# Reviewing a nanobody against a NifU-like domain protein

A proline at the start of a helix is the landmark of this site, its ring followed by a stretch rich in alanine, with glutamines and acidic residues close by. The target is a NifU-like domain protein from unclassified Planctomycetota, possibly just one domain of it, and the binder is a nanobody. Every structure and binding effect described here is a computational prediction, and none comes from a laboratory measurement.

Target sequence: MKWSWWPFGRRRVATGDPARVAQAEAVLAELRPRFRADGGDVTLLGVDGGRVRVELRGACRSCAASVLTLKGALEPRLREQLDWFERLDS

Starting nanobody: EVQLVESGGGLVQAGESLRLSCAASGSLFPKYVVGWYRQPPGKQREGVAAISYIDITAYAESVKGRFAISKANAKNTVYLQMNSLRPEDTAVYYCKVFLGSRSYWGQGTQVTVSS

The two are predicted to dock like this:
Amino acid sequence: MKWSWWPFGRRRVATGDPARVAQAEAVLAELRPRFRADGGDVTLLGVDGGRVRVELRGACRSCAASVLTLKGALEPRLREQLDWFERLDS
Amino acid sequence: EVQLVESGGGLVQAGESLRLSCAASGSLFPKYVVGWYRQPPGKQREGVAAISYIDITAYAESVKGRFAISKANAKNTVYLQMNSLRPEDTAVYYCKVFLGSRSYWGQGTQVTVSS
């Protein structure tokens, strides 16, 4: 039961309107190399209306300064590029 | 301004396949997303699948494993391959292009799946 690109693409597929998910994921993909260079990562969990939900991963996930820095880089790009964007939840 | 031309709709029997096309005319699409939506009879329009300029795809749960979205950048065209069609897939299918803060709808193409 291997991958076909049809069904399986990715586990933990983000929920929400496919187009908004794809838009949000494209913004994350632009910043993901920067997050990974700092020892972190970001995963899109879903989009509900104008709310984008993500999970921050890495050794500094619970570090307040690291979390604020990642949100500070990500939220303005989402707001700039997505006209429906209202807030980022992490 | 972007104009969208949809094609490939029609009447098919359950279990058959169709391939929809959405051809965009107009300017370049830096950082575009193309989505397919559908409006079943008597229901609200719903998202089906989407693809971004960097080939990120997403699908509604109801179509995963049966539908596949793809694109041909040189032709400014996005395809929706619809396999194992069911009567509940009957709808008008619309493509929508997102370009920055603007978006554009196609006029729709009817897909009817008979049992």

Numbering runs sequentially along each chain, without an antibody scheme. All changes are in the binder, and each mutant is built on, and compared with, the best design so far.

## A58W

Binder Ala58, in CDR2, rests against the target's Pro18 and Val21. With A58W in place, the target is predicted to be engaged far worse than by the starting design. No reliable complex emerges, and the change is dropped. An indole is probably too large for the space that held a methyl group.

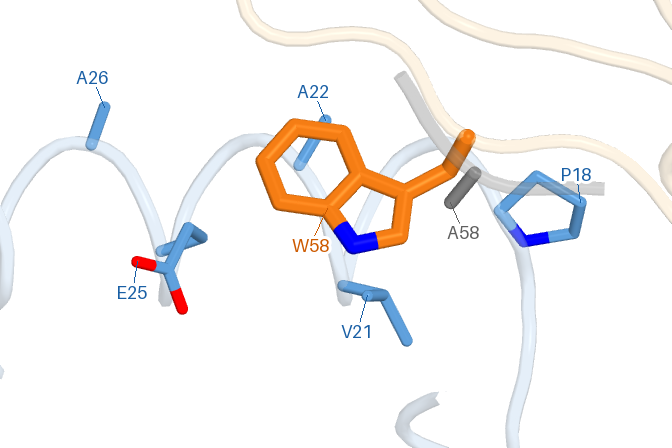
A58W near target Pro18, Val21 and Ala22, with the old side chain gray, the new one orange and target residues blue. Only one of the repeated predictions is pictured each time, with dashes for its possible hydrogen bonds; the text follows the consensus of the predictions, so the two can differ.

## I54P and Y59K

In CDR2, binder Ile54 lies on target Ala26, while Tyr59 only grazes target Pro18. The double mutant shows a large predicted loss in affinity. It has no dependable pose and is set aside. Proline could reshape the loop as well as uncover Ala26, but its effect cannot be separated from that of the lysine.

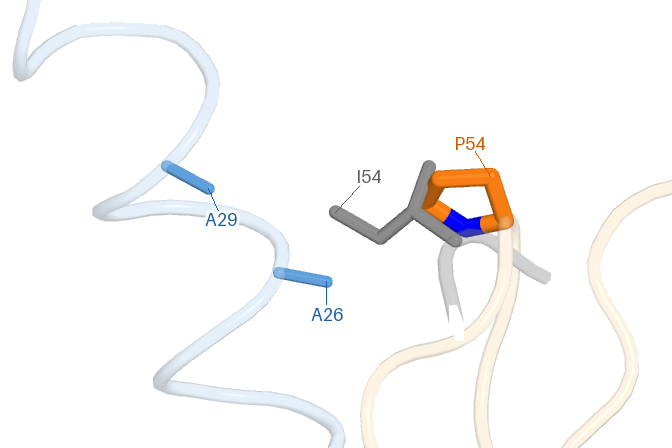
I54P beside target Ala26 and Ala29.

## K31S

Binder Lys31, in CDR1, forms a salt bridge with target Glu30 while sitting near the like charge of target Arg77. Binding under K31S is predicted to be impaired. The mutant's placement is uncertain, and lysine stays. Serine is short and neutral, so losing the bridge probably costs more than any relief from Arg77 returns.

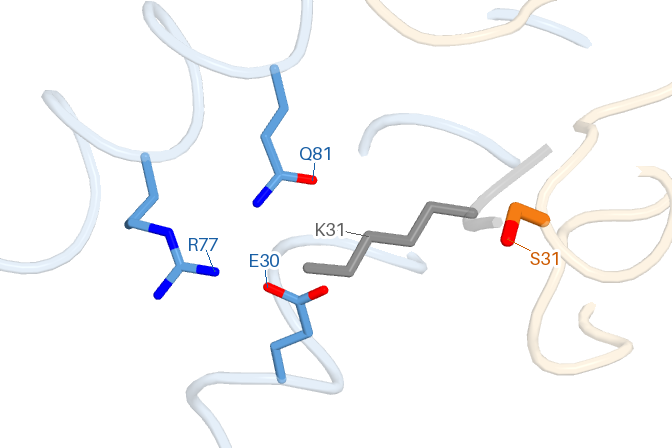
K31S laid onto the earlier design's pose, with target Glu30, Arg77 and Gln81.

## F98S

Binder Phe98, in CDR3, covers target Ala19 and Gln23. The computed verdict with serine here is that binding worsens. No convincing pose is found, and the change is discarded. A small hydroxyl side chain likely leaves bare the surface that the ring covered.

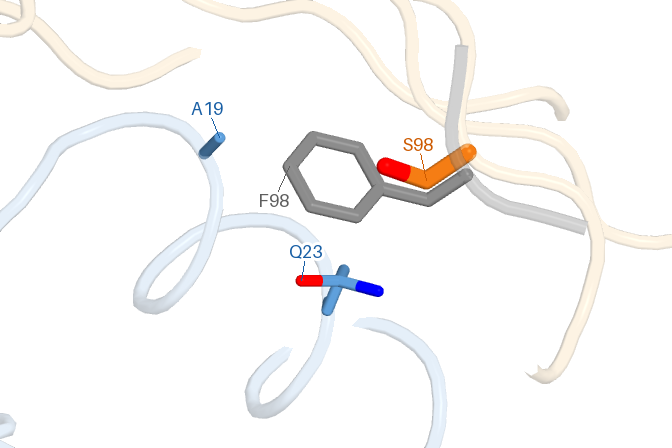
F98S facing target Ala19 and Gln23.

## F98H

This mutant swaps the same binder phenylalanine, over target Ala19 and Gln23, for histidine. The model gives essentially unaltered binding. Histidine lies against both residues too, suggesting that some polarity is tolerated if the side chain is big enough to cover them. With nothing gained, Phe98 is retained.

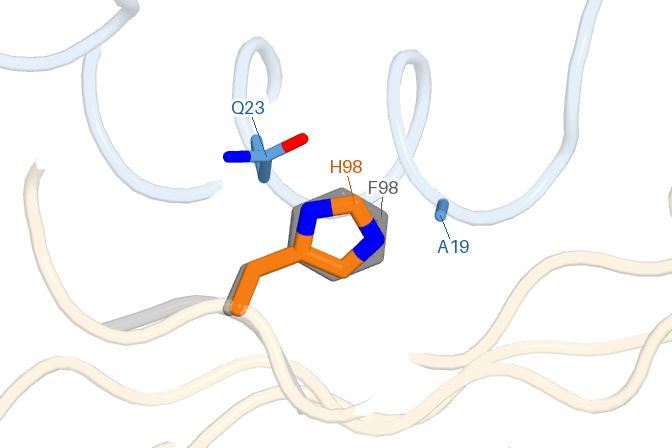
F98H facing target Ala19 and Gln23.

## F98D

Aspartate now replaces binder Phe98 and its contact with target Ala19 and Gln23. With F98D in place, modelled engagement is far worse than for the best design so far. The complex is poorly defined, and the change is rejected. Aspartate is short, like serine, and probably adds the cost of pulling a charge out of water against an alanine.

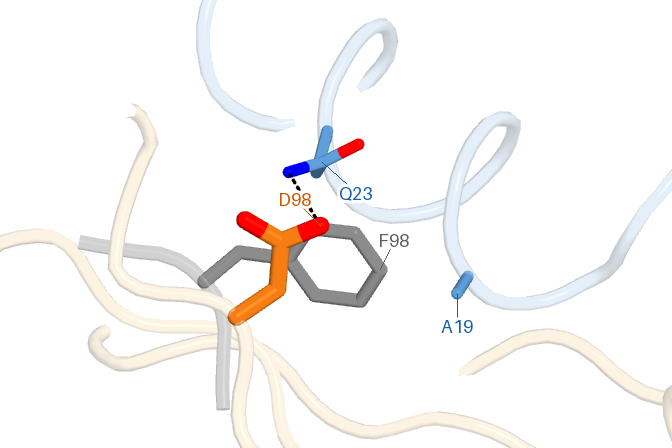
F98D facing target Ala19 and Gln23.

## Y53H and A58V

Binder Tyr53, in CDR2, hydrogen-bonds to target Glu30, and Ala58 meets target Pro18 and Val21. This mutant shows a predicted gain in affinity and becomes the best design so far, with both changes carried forward.

His53 gives up the hydrogen bond and merely brushes target Ala26. Val58 keeps the alanine's partners and adds target Ala22. A modest increase in nonpolar bulk plausibly fills space that tryptophan would overflow, although neither change is tested alone, so neither can claim the gain.

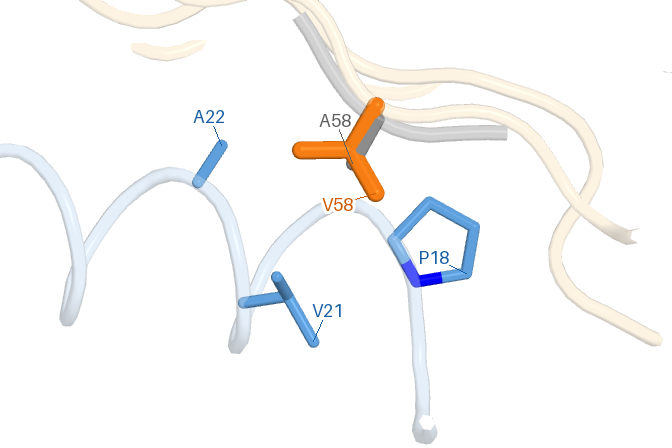
A58V among target Pro18, Val21 and Ala22.

## V33E

Binder Val33, in CDR1, sits against target Gln23 in the current model. Binding under V33E is expected to be severely impaired. No trustworthy pose results, so valine stays. The surrounding helix face is largely alanine, and a carboxylate buried there would probably have no partner to make up for lost water.

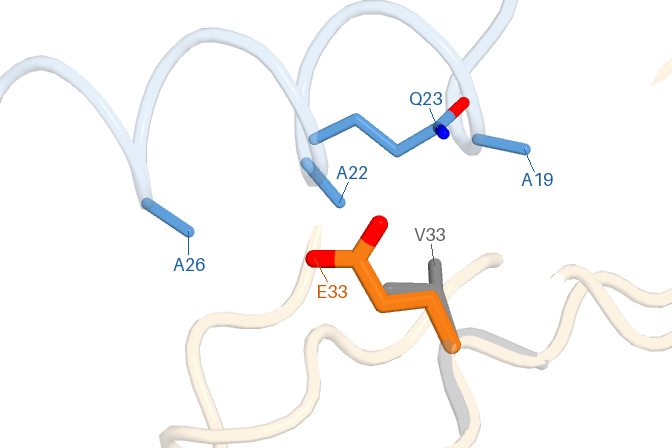
V33E laid onto the earlier design's pose, with target Ala19, Ala22, Gln23 and Ala26.

## I56V and S101N

Binder Ile56, in CDR2, spans target Glu25 and Ala26, and Ser101, in CDR3, has only a glancing contact with target Asp83. With both changes in the binder, predicted binding worsens, and neither is kept. Val56 holds on to Glu25 but no longer reaches Ala26, while Asn101 remains as marginal as the serine. The lost packing is a plausible cause, though the pair leaves that open.

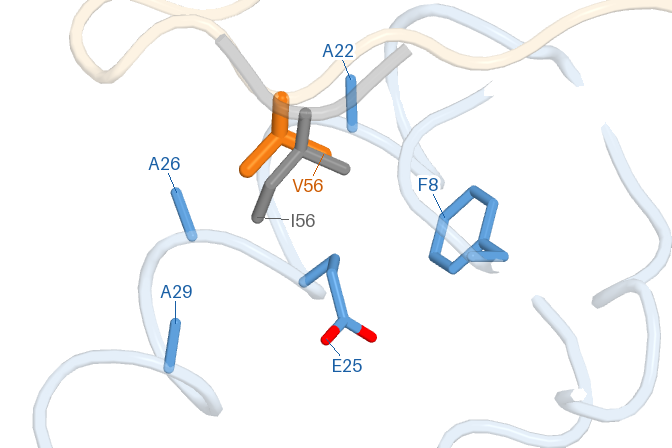
I56V near target Ala22, Glu25 and Ala26.

## I56L

Leucine is an isomer of binder Ile56, the residue lying across target Glu25 and Ala26. The model reports impaired binding for I56L, and isoleucine stays. Leu56 touches Glu25 but misses Ala26, and the binder shifts on the target. Since size is unchanged, the position of the branch seems to matter.

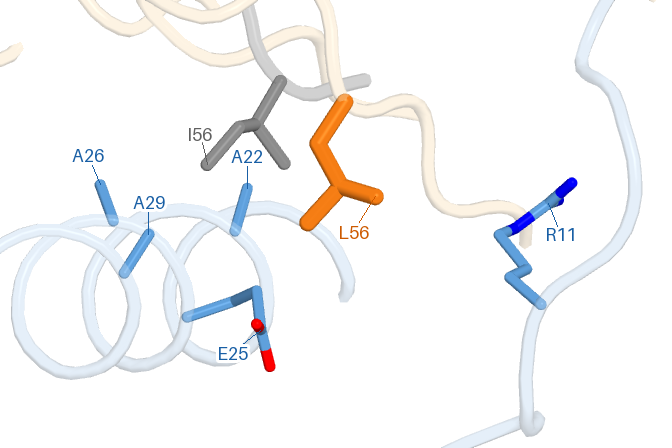
I56L near target Ala22, Glu25 and Ala26.

## A50T and V58Y

In CDR2, binder Ala50 nestles against target Pro18 and Ala19, and Val58 against Pro18, Val21 and Ala22. With threonine and tyrosine in place, the target is predicted to be engaged far worse. The mutant has no settled pose and is dropped. Both changes add bulk around Pro18, so crowding is a reasonable inference. The tyrosine echoes A58W, but the threonine may contribute too.

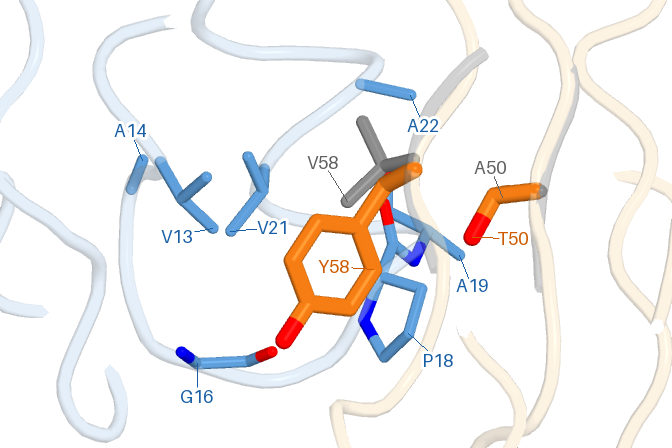
V58Y and A50T laid onto the earlier design's pose, around target Pro18, Ala19, Val21 and Ala22.

## G35V and S52N

Binder Gly35, in CDR1, is just within reach of target Ala19, and Ser52, in CDR2, contacts target Ala22. Affinity is computed to fall steeply for this mutant. It cannot be placed reliably, and both changes are discarded. Each enlarges a small residue facing an alanine, so either could hold the helix away or disturb the nanobody's own packing.

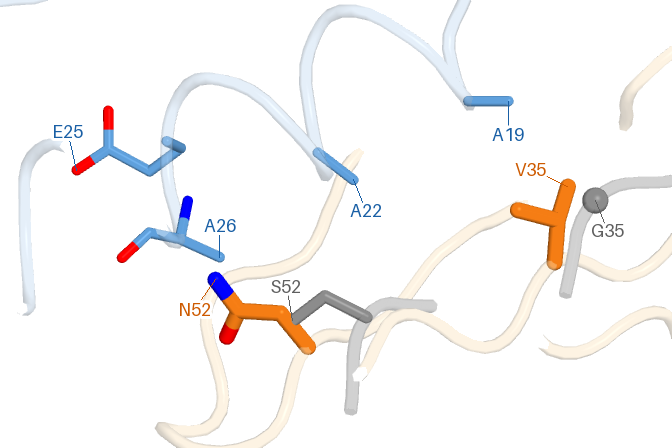
S52N and G35V near target Ala19 and Ala22.

## I54A

This change trims binder Ile54, which covers target Ala26, to a methyl group. Predicted binding under I54A is heavily impaired. No credible complex forms in the model, and isoleucine is retained. As a lone change, it suggests that the isoleucine's nonpolar bulk matters, which could also account for the earlier mutant with proline here.

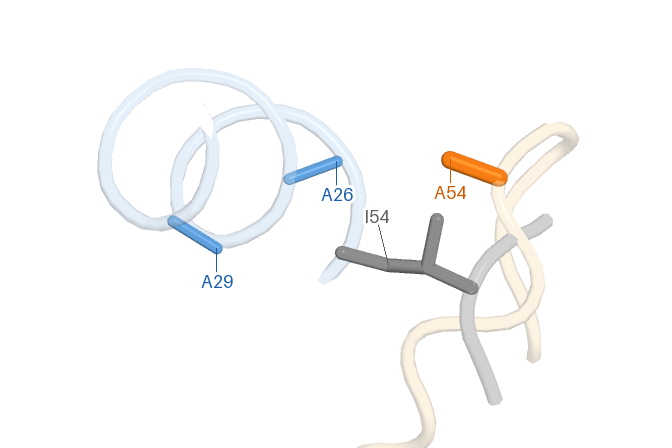
I54A beside target Ala26 and Ala29.

## G100P

Binder Gly100, in CDR3, makes no consistent contact with the target. The computed verdict for G100P is improved binding, and this mutant becomes the best design so far. Pro100 only skims target Gln81, which hardly explains the gain. Proline restricts the backbone where glycine leaves it flexible, so it may hold CDR3 in a shape suited to the site.

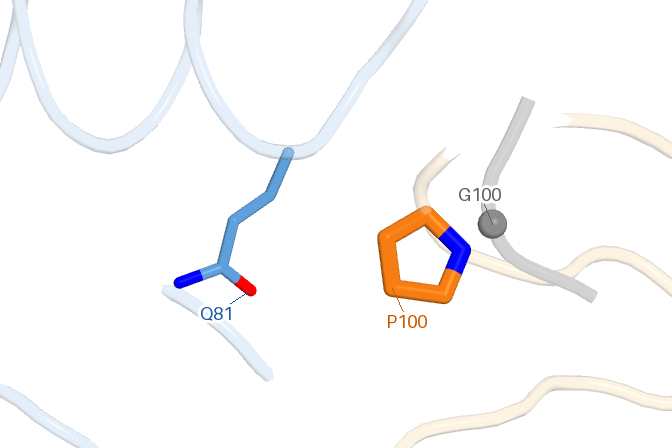
G100P near target Gln81.

## F98L

Binder Phe98, still lying over target Ala19 and Gln23, is changed to leucine. The model predicts improved binding, and F98L joins the best design so far.

Leu98 keeps the same partners, and the new contacts appear further along CDR3. The backbone of binder Leu99 hydrogen-bonds to target Gln23, while Pro100 settles against target Gln81 and makes a backbone-to-backbone hydrogen bond with target Asp83. Leucine probably provides the cover that serine and aspartate lack, while letting the loop sit closer than a ring does.

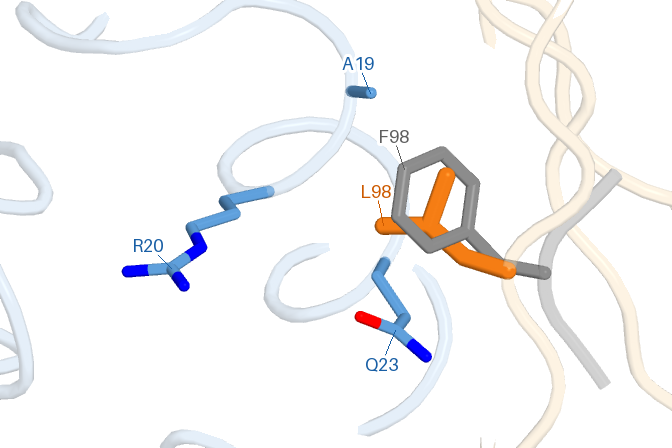
F98L near target Ala19, Arg20 and Gln23.

## S101R

Binder Ser101 sits at the fringe of the interface, scarcely meeting target Asp83. With S101R in place, the target is predicted to be engaged about as well as by the best design so far, and serine stays. Arg101 lies along target Glu80 and hydrogen-bonds to its backbone. These contacts may merely offset the cost of ordering a long, exposed side chain.

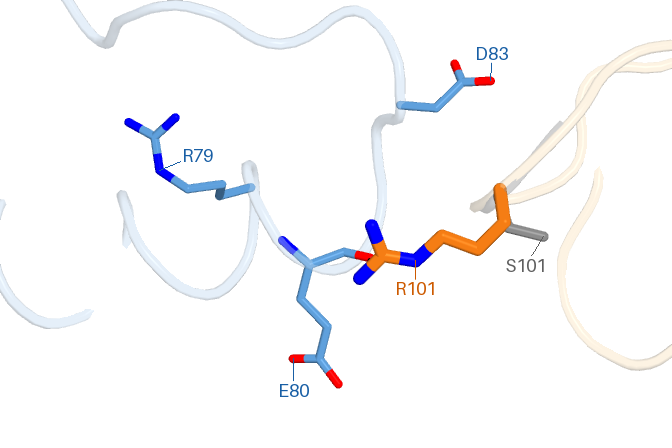
S101R near target Arg79, Glu80 and Asp83.

## K31R and P100L

Binder Lys31 now pairs with target Glu30 and also hydrogen-bonds to and leans on target Gln81. Binder Pro100 meets Gln81 as well, and its backbone bonds to that of target Asp83. The double mutant shows a large predicted loss in affinity. Its pose is unresolved, and neither change is kept. Arginine preserves charge but alters shape, and leucine frees the backbone, so either could upset the arrangement around Gln81.

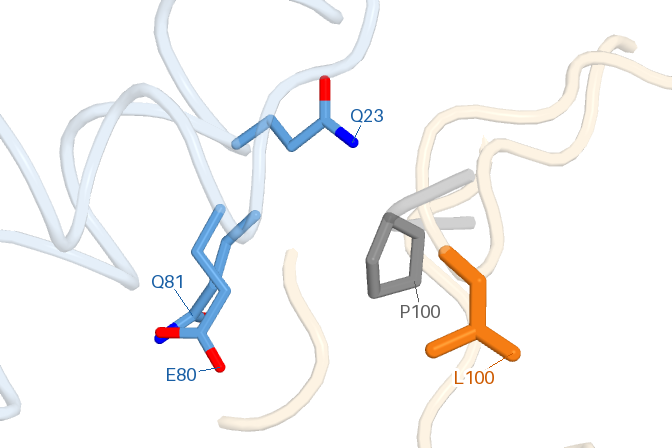
P100L laid onto the earlier design's pose, with target Gln23, Glu80 and Gln81.

## I56T

Threonine keeps the beta branch of binder Ile56, which contacts target Glu25 and Ala26, but is shorter and polar. Binding under I56T is predicted to be impaired, and the change is dropped. Thr56 retains Glu25 and loses Ala26, just as valine and leucine do. The shared loss suggests that isoleucine's length and shape together let it reach Ala26.

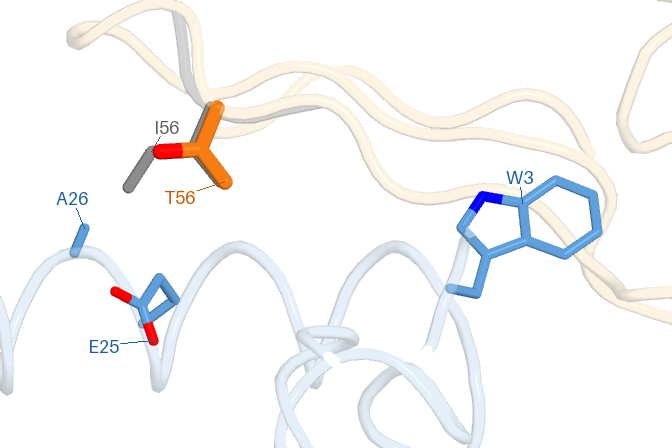
I56T near target Glu25 and Ala26.

## The resulting design

The overall best design carries Y53H, A58V, F98L and G100P. It is predicted to bind far better than the starting nanobody, and its interface is modelled with confidence.

Final sequence: EVQLVESGGGLVQAGESLRLSCAASGSLFPKYVVGWYRQPPGKQREGVAAISHIDITVYAESVKGRFAISKANAKNTVYLQMNSLRPEDTAVYYCKVLLPSRSYWGQGTQVTVSS

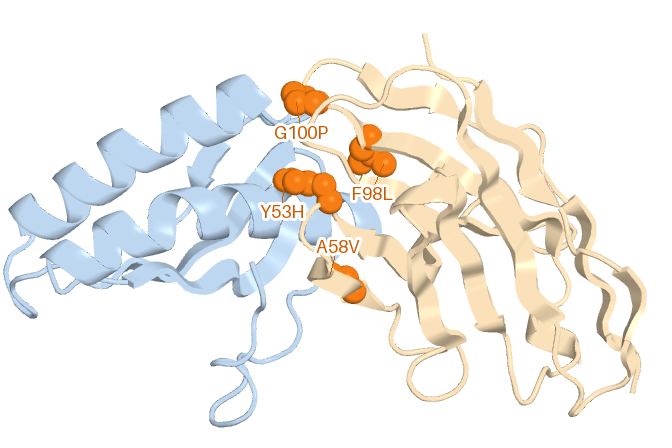
The whole final complex, with the target pale blue, the binder pale orange and side chains that differ from the start as orange spheres.

## What this target wants from a binder

The predictions favor closely fitted nonpolar side chains along the target helix from Pro18 to Ala26. On the binder, that means valine at 33, isoleucine at 54 and 56 to cover target Ala26, and leucine at 98 over target Ala19 and Gln23. Valine at 58 fits target Pro18, Val21 and Ala22, though its benefit is seen only together with His53. Binder positions 35, 50 and 52 appear best kept small, on the evidence of paired changes.

Polar contacts frame this patch. The models favor binder Lys31 beside target Glu30 and Gln81, and proline at 100 in a CDR3 whose backbone bonds to target Gln23 and Asp83. In the framework, binder Tyr37 hydrogen-bonds to target Asp17 and Lys64 rests on target Val13, but neither is tested by a change.

The predictions argue against acidic residues at binder positions 33 and 98, large aromatics at 58, short side chains at 31, 54 and 98, and even close relatives of isoleucine at 56. Extra contacts from position 101 bring no computed benefit, so the models put more weight on fit against the helix than on further reach at the edge.